# Shaping a minibinder against a DUF523 domain-containing protein

The target is a DUF523 domain-containing protein from Thermoprotei, possibly one domain of the full protein.

Target sequence: MKEDSRSRLLVFVAHCILNQNAVVKELAVAKGILKEVVDALAELGVGLIQLPCPETGHAGLKRFWHTREQYDSVGFRRYCYYLAEEAVNTALEYENNGYKVLAVIGIRGSPSCGVTQTTTGWLGGDPRKAGEYNRVEGAGVFMEILREVFESYGLKPAMTDVDVNRLKESATELRRFLGDLICRK

Starting minibinder, 70 residues: GKEYVEVAREKANEILKNWTPKMNLGDAELEVFDYMKDNGYMDLYDKKQYFDVQNVVEEVYYKYKDEYYR

Predicted complex (target, then binder):
């Protein structure tokens, strides 16, 4: 059987890592991709599986900023479960064929795609107006559901996030994080 | 009873009864919120009312979206 150049290593990435056009109004930090993050992933030789943007799919491109509790609704959760089931089916196909899904990479502080930090503190009012925001420890709604669904199918990829306000530092941290996973202790 | 919930449901059905893939939930929610606020049916700063209305619009949205794809 022929060997080829594939690494057999996969990483799921939050949608906006590869497409800043999906980021909520006024908060995109790059024209398209988060170059520093993508460069780090490319250097490690992993394949990228882009997750859909749960916020765009649920609320649309014209949506306003929301906190975690505003997204923590029956409808958003239902949609996130639908997206998570598609992701786990993809992951299982790879894992069942000798590939490794190393990790899921989120967006630190995101109310949907945060892994280590999310954002809370909405006090009510017109959804078009910014509320007060608190970065807190914990996952965004989509990443919480994704972890639950993966675990329900016996998959436990590592999970982390990148800080879009500190891209160079996040890329360095990501290289170390994934490098350690690839080398196995 | 929650009369505002029934008003929100009626408005959501009016907007979404001819659901197509070009529609999205966020736009529908804003339209229902504006209608309810402008006509005095709800207070957007009452978080219980807010989430009750949000849940109704979501329920109606997915009802019609599911019907469209059957």
């Amino acid at each position: 059987m022929k060997e080829d150049s594939r690494s057999r290593l996969l990483v799921f990435v939050a949608h906006c890592i590869l497409n800043q056009n999906a980021v909520v109004k006024e908060l995109a930090v790059a024209k398209g991709i988060l170059k520093e993050v993508v460069d780090a992933l490319a250097e490690l030789g992993v394949g990228l599986i882009q997750l859909p943007c749960p916020e765009t799919g649920h609320a649309g491109l014209k949506r306003f900023w929301h906190t975690r509790e505003q997204y923590d609704s029956v409808g958003f959760r239902r949609y996130c479960y639908y997206l998570a089931e598609e992701a786990v089916n993809t992951a299982l196909e790879y894992e069942n064929n000798g590939y490794k899904v190393l990790a899921v990479i989120g967006i630190r502080g995101s109310p949907s795609c945060g892994v280590t930090q999310t954002t809370t503190g909405w006090l009510g009012g017109d959804p078009r107006k910014a509320g007060e925001y608190n970065r807190v420890e914990g996952a965004g709604v989509f990443m919480e559901i994704l972890r639950e669904v993966f675990e329900s199918y016996g998959l436990k990829p590592a999970m982390t996030d990148v800080d879009v306000n500190r891209l160079k530092e996040s890329a360095t941290e990501l290289r170390r994080f994934l490098g350690d996973l690839i080398c196995r202790k | 009873g929650k009369e505002y919930v029934e008003v929100a449901r009626e408005k959501a059905n009016e907007i979404l009864k001819n659901w197509t893939p070009k529609m999205n939930l966020g736009d529908a929610e804003l339209e229902v919120f504006d209608y309810m606020k402008d006509n005095g049916y709800m207070d957007l700063y009452d978080k219980k009312q807010y989430f009750d209305v949000q849940n109704v619009v979501e329920e109606v949205y997915y009802k019609y979206k599911d019907e469209y794809y059957r």

The site on the target combines helices and loops. Helical His58 and Ala59 lead into a loop running from Gly60 through Lys62 to Phe64. Glu69, Gln70, Ser73 and Gly75 form a further patch, and a glycine-rich loop extends from Trp122 to Arg128. The binder faces these surfaces with its second and third helices and the loops preceding them.

Nothing here has been measured in a laboratory: all structures and outcomes are computed predictions. Each step makes one or two swaps in the best design so far and is judged against that design.

## Helices 2 and 3 and the loop between them

Step 1 combines L44Y and D66S, and is predicted to be strongly damaging. Binder Leu44, in the loop between the helices, lies against target Gly125 and Asp126 and forms a main-chain hydrogen bond with Gly125. Binder Asp66, on helix 3, has no consistent partner. The variant cannot be placed reliably on the target. A bulky ring may disturb the meeting of the two loops, but the swaps cannot be judged separately.

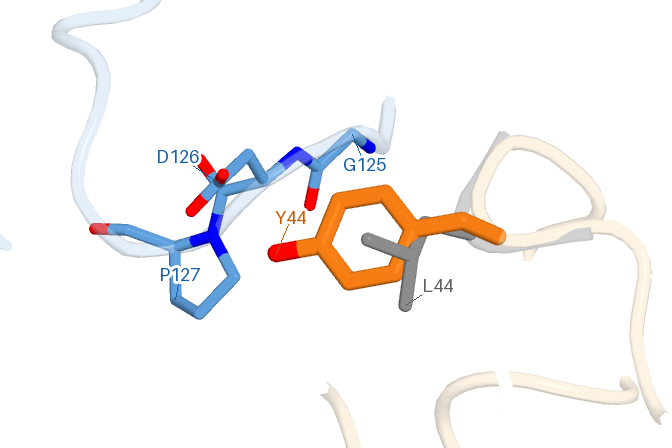
L44Y overlaid on the earlier pose, with the old side chain in gray, the new one in orange, and target Gly125, Asp126 and Pro127 in blue. Dashes in these pictures mark polar contacts in a single prediction; only those that persist from model to model count as bonds in the text.

In step 2, K37H is predicted to be damaging. Lys37, on binder helix 2, sits near target Arg128, so a mostly neutral histidine might be expected to ease repulsion between positive charges. Instead, the binder's placement becomes uncertain, a result the contacts do not explain.

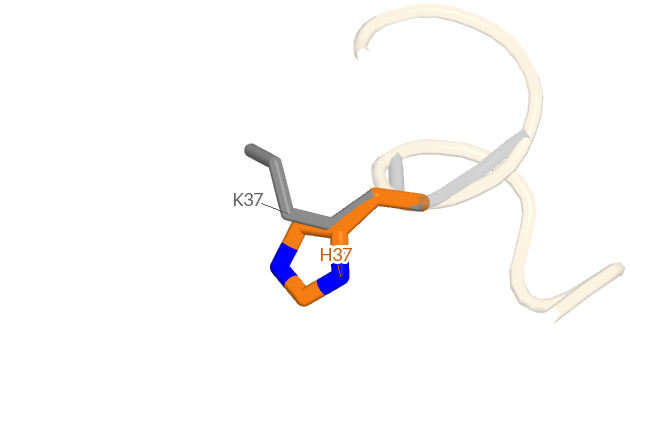
K37H overlaid on the earlier pose, with no target residue near enough to be drawn.

Step 3, E58H, is predicted to be highly damaging. From helix 3, binder Glu58 rests against target His58 and hydrogen-bonds to target Ser73 and the backbone of Gly75. With histidine, no dependable arrangement emerges. The ring probably cannot reproduce the geometry with which a carboxylate accepts hydrogen bonds.

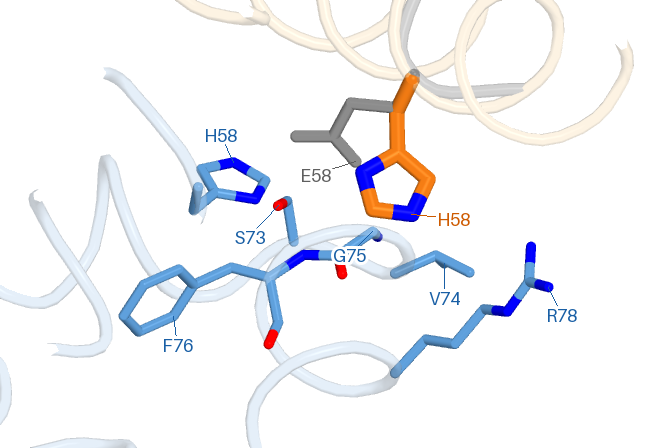
E58H overlaid on the earlier pose, near target His58, Ser73 and Gly75.

The swap in step 4, F51H, is predicted to be strongly damaging. Binder Phe51, on helix 3, presses against target Glu69 and Trp122, whereas the variant has no well-defined position on the target. Histidine keeps a ring but is smaller and more polar, and so is plausibly a poorer partner for tryptophan's broad surface.

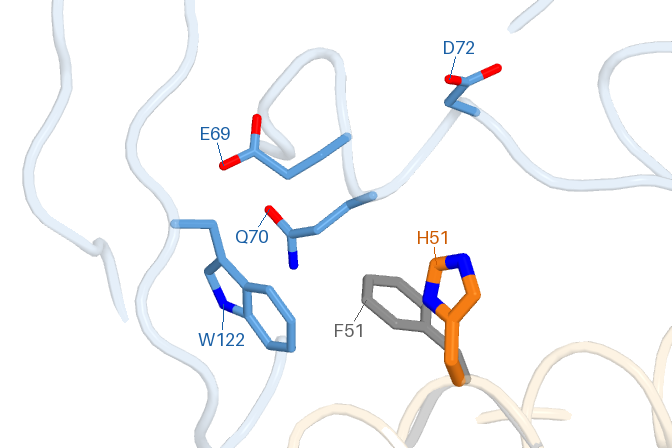
F51H overlaid on the earlier pose, beside target Glu69, Gln70 and Trp122.

Step 5 pairs Y50R with E58R and is predicted to be severely damaging. Binder helix 3 gives up both the Tyr50 ring that touches target Trp122 and the hydrogen-bonding carboxylate of Glu58, and the modelled complex becomes unreliable. Long, positive side chains may suit neither position, although their individual effects are unresolved.

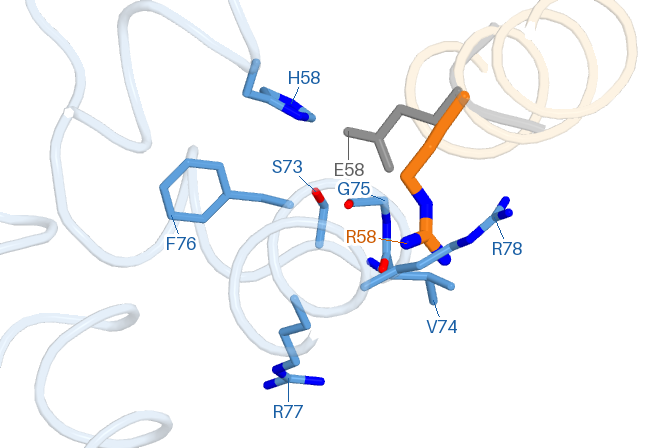
E58R overlaid on the earlier pose, near target His58, Ser73, Gly75 and Arg78.

Step 6 pairs D27E with F33Y, both on helix 2, and is predicted to be advantageous. Binder Asp27 forms a salt bridge with target Lys62; Glu27, one methylene longer, keeps the bridge and also lies against the lysine. Binder residue 33 only grazes target Pro127 with either ring. Elsewhere, binder Asn24 gains a hydrogen bond to the backbone of target Ala59, and binder Phe51 reaches target Gln70. Glutamate's extra reach is a plausible explanation, but neither swap is tested alone. Both are carried forward.

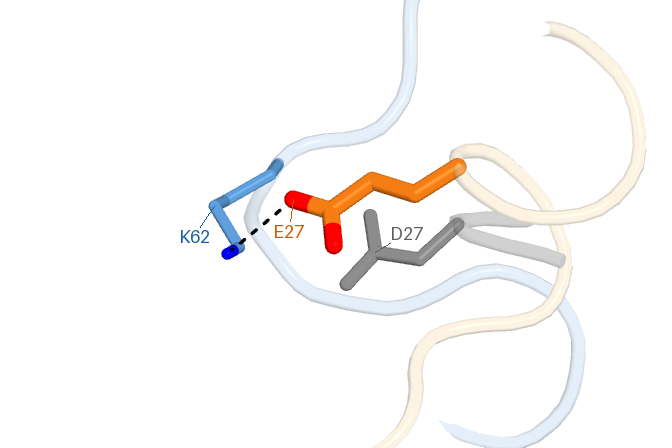
D27E beside target Lys62.

In step 7, Q54E with E58K is predicted to be strongly damaging. Binder Gln54, on helix 3, hydrogen-bonds to the backbone of target Gln70, while binder Glu58 now bonds to target His58 as well as Ser73 and Gly75. The variant cannot be positioned with confidence. One swap removes an amide donor and the other turns a negative acceptor into a positive donor, so either could upset this polar network.

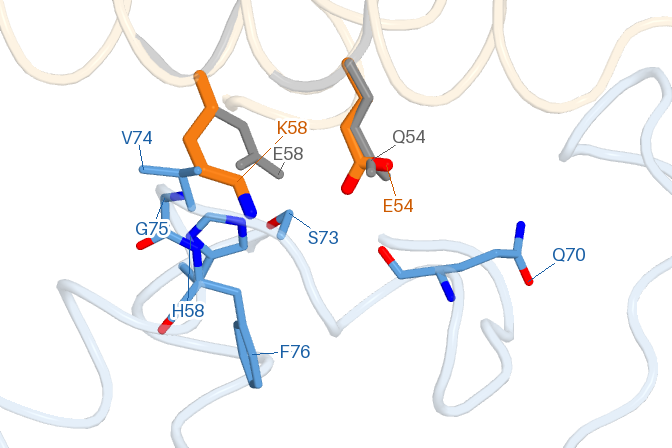
Q54E and E58K overlaid on the earlier pose, near target His58, Gln70, Ser73 and Gly75.

## Around target His58 and Trp122

Step 8, L25Q, is predicted to be highly damaging. Leu25, at the start of binder helix 2, leans on target His58, and replacing it leaves the binder's placement in doubt. A compact nonpolar side chain probably covers the histidine better than an amide that needs hydrogen-bond partners.

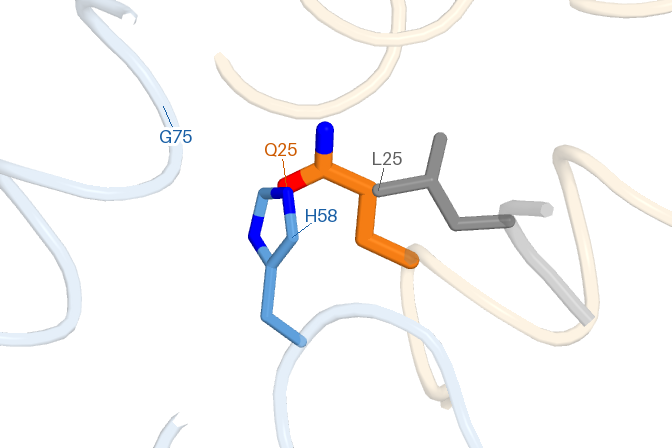
L25Q with target His58 and Gly75.

Together, Y45H and K47Y in step 9 are predicted to be severely damaging. Binder Tyr45, in the loop, covers target Gly124 and Gly125, whose lack of side chains lets a ring approach the backbone. Binder Lys47, on helix 3, runs along target Trp122 and Leu123 and hydrogen-bonds to the Trp122 backbone. No reliable complex results, and either change of shape could be responsible.

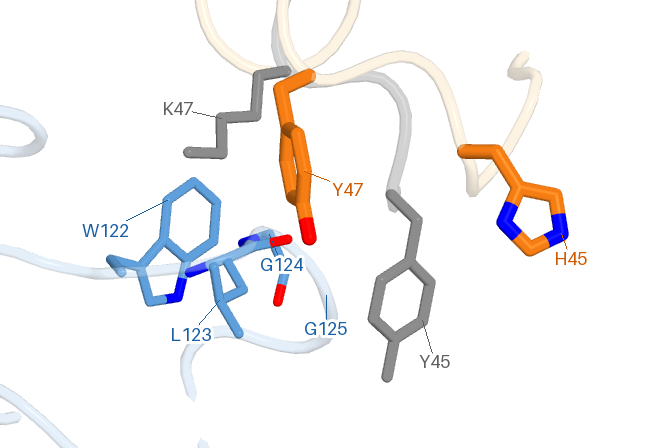
Y45H and K47Y overlaid on the earlier pose, along target Trp122, Leu123, Gly124 and Gly125.

Step 10 repeats F51H, now alongside binder Glu27 and Tyr33, and is predicted to be damaging. Here binder Phe51 touches target Glu69, Gln70 and Trp122, and histidine again leaves the arrangement uncertain. The penalty is smaller than in step 4, but both backgrounds favor the nonpolar ring.

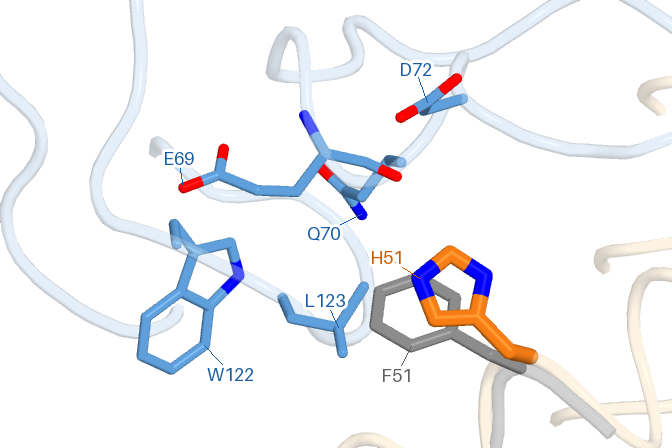
F51H among target Glu69, Gln70, Trp122 and Leu123.

In step 11, E58F is predicted to be strongly damaging. A phenyl ring cannot make the hydrogen bonds that binder Glu58 forms with target His58, Ser73 and Gly75, and the variant finds no convincing placement. Bulk alone appears insufficient at this position.

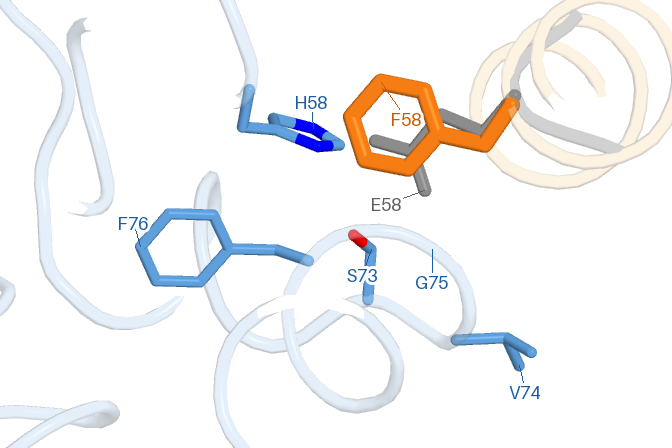
E58F overlaid on the earlier pose, near target His58, Ser73 and Gly75.

## The target's loop backbones and neighboring helices

Step 12, N24Q, is predicted to be advantageous. Binder Asn24, in the loop before helix 2, hydrogen-bonds to the backbone of target Ala59. Gln24 instead bonds to the backbones of target Leu61 and Lys62 and nestles against Gly60 and Lys62. The added methylene seems to carry the same amide farther along the target loop. The swap is kept.

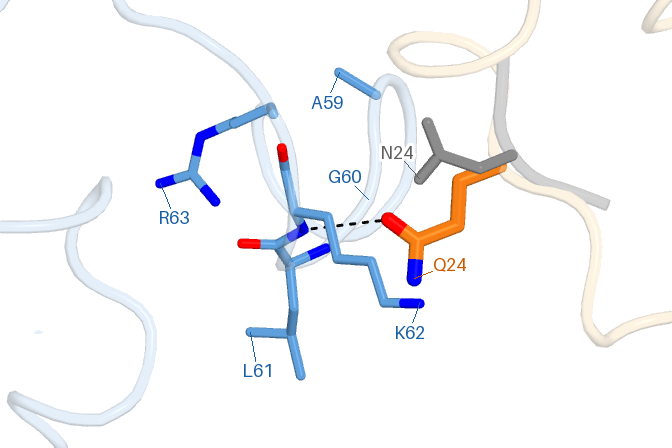
N24Q beside target Ala59, Gly60, Leu61, Lys62 and Arg63.

The swap in step 13, Y62W, is predicted to be highly damaging. Binder Tyr62, on helix 3, hydrogen-bonds to target His58 and touches both His58 and Gly75, while tryptophan holds no steady contact. Hydrogen bonds from binder Gly26 to target Ala59 and from binder Tyr50 to target Gln70 also disappear. Tyrosine's size and hydroxyl apparently fit where the larger indole does not.

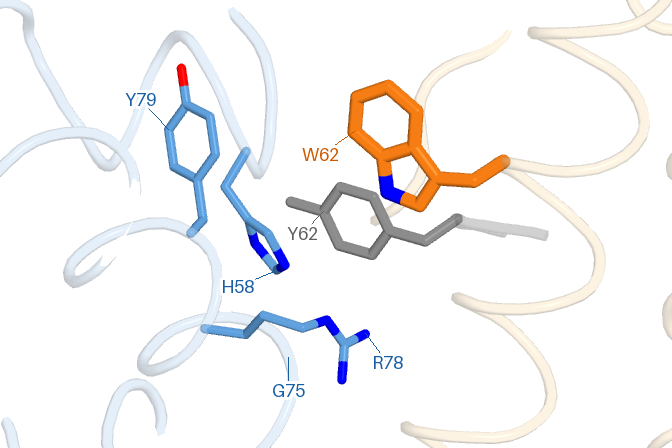
Y62W near target His58, Gly75, Arg78 and Tyr79.

In step 14, Q24K is predicted to be advantageous. Binder Lys24 gives up glutamine's hydrogen bonds and lies against target Gly57 and His58 as the pose shifts. Binder Gly26 moves its main-chain hydrogen bond from target Ala59 to His58, and binder Leu25 reaches target Gly75. Binder Glu27 loses its salt bridge with target Lys62 but meets Ala59. The gain may come from this overall reseating rather than any single contact. Lys24 is carried forward.

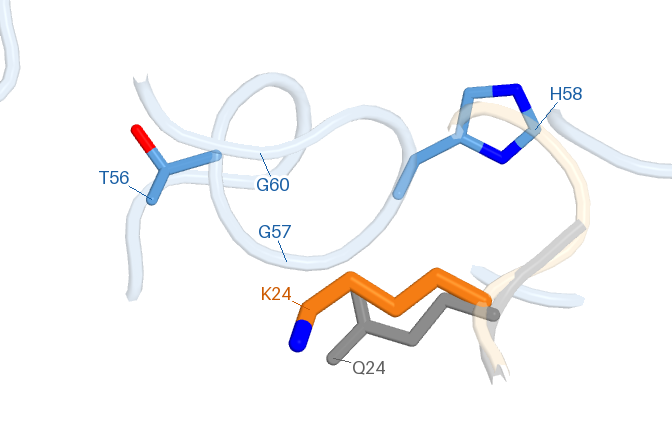
Q24K with the old binder overlaid on the new pose, near target Thr56, Gly57, His58 and Gly60.

Step 15, Y45D, is predicted to be strongly damaging. The binder trades a ring spread over target Gly124 and Gly125 for a hydrogen bond to the Gly125 backbone. The pose moves again, taking binder Lys24 from target Gly57 and His58 to Gly60. A small, charged group seems a poor substitute for broad contact with the glycines.

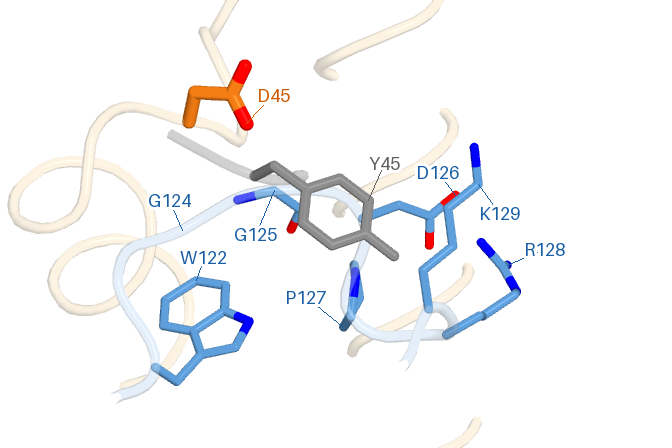
Y45D beside the target loop containing Trp122, Gly124, Gly125 and Asp126.

Step 16 combines K24Q and G26S, and is predicted to be strongly advantageous. The pose shifts, and binder residue 24 leaves target Gly57 and His58 to regain its hydrogen bonds with the Leu61 and Lys62 backbones. On helix 2, where binder Gly26 bonded to the backbone of target His58, Ser26 bonds to the Ala59 backbone through both its main chain and its hydroxyl. It also fits against target Ala59, Arg63 and Phe64.

Both swaps are kept. This design differs only by G26S from that of step 12, which had already been surpassed, so serine earns credit when binder Gln24 is present. It probably fills space that glycine leaves empty while satisfying a target backbone group.

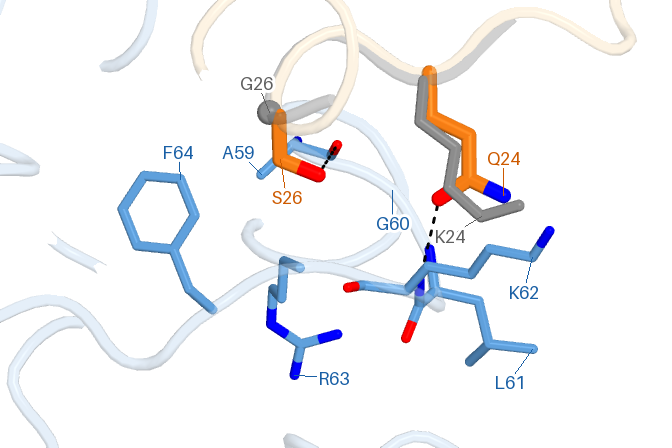
K24Q and G26S with the old binder overlaid on the new pose, along target Ala59 to Phe64.

In step 17, L25Y with L30H is predicted to be severely damaging. Both helix 2 positions keep their target partners: His58 and Ala59 for binder residue 25, and Phe64, Pro127 and Arg128 for residue 30. Binder Ser26 loses touch with target Phe64, and binder Phe51 with target Gln70, although binder Glu27 regains its salt bridge. These modest changes do not readily explain so large a penalty; the rigid, more polar rings may fit less well than leucine.

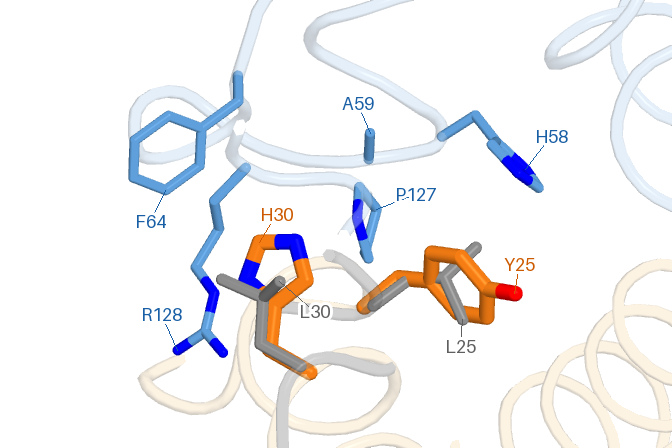
L25Y and L30H with target His58, Ala59, Phe64, Pro127 and Arg128.

Step 18, E58N, is predicted to be damaging. Binder Asn58 retains a hydrogen bond to target His58 but loses those to Ser73 and the Gly75 backbone. Binder Phe51 and Gln54 pick up target Ser73, with Phe51 leaving Glu69 and Gln70. The shorter, neutral amide seems to do part of glutamate's job, consistent with a milder penalty than histidine or phenylalanine incurred.

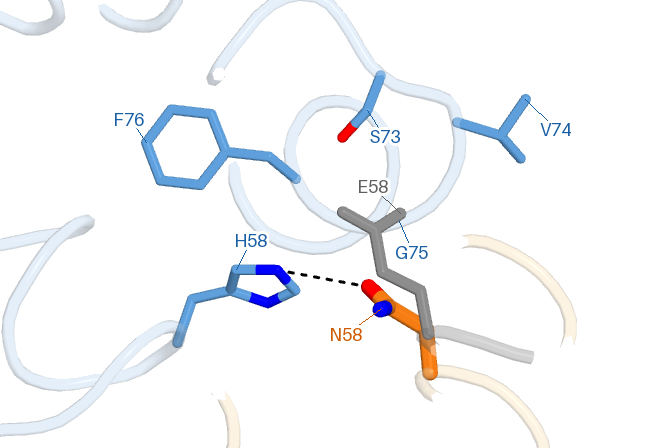
E58N near target His58, Ser73 and Gly75.

## The whole interface

The best design overall comes from step 16 and carries N24Q, G26S, D27E and F33Y. It is predicted to be far better than the starting design, and its interface is modelled with confidence.

Final sequence: GKEYVEVAREKANEILKNWTPKMQLSEAELEVYDYMKDNGYMDLYDKKQYFDVQNVVEEVYYKYKDEYYR

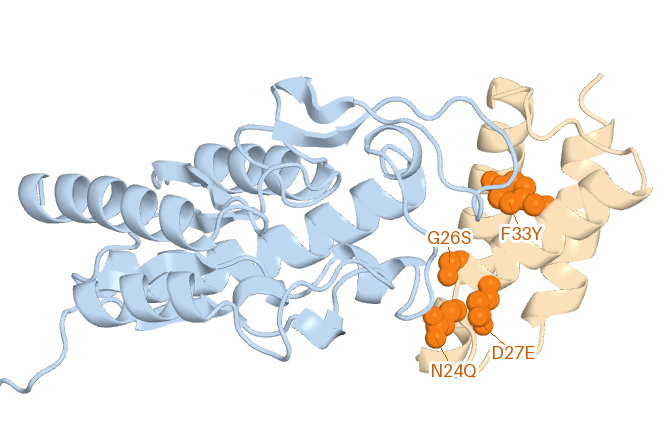
The final complex, with the target in pale blue, the binder in pale orange, and side chains that differ from the start as orange spheres.

Along target Ala59 to Phe64, the predictions favor polar groups that reach the backbone: binder Gln24 together with the small Ser26. Lys24 is preferred to glutamine when residue 26 is glycine, but is untested with serine. Binder Glu27 lies against target Lys62, though its benefit is seen only together with Tyr33.

Around target His58, Ser73 and Gly75, they favor a binder with nonpolar Leu25, the carboxylate of Glu58 and the hydroxyl-bearing ring of Tyr62. At the target's glycine-rich loop, they favor aromatic surfaces, with binder Tyr45 over the glycines and Phe51 against target Trp122. Binder Leu30, Leu44, Lys47, Tyr50 and Gln54 add contacts but are changed only in paired swaps. The modelled salt bridges from binder Asp34 and Asp66 to target Arg128 and Arg78, respectively, likewise lack a separate test.

In the binder, the predictions argue against rings or a shorter amide at position 58, and probably against positive charge there too. They also disfavor glutamine at 25, aspartate at 45, histidine at 37 or 51, and tryptophan at 62.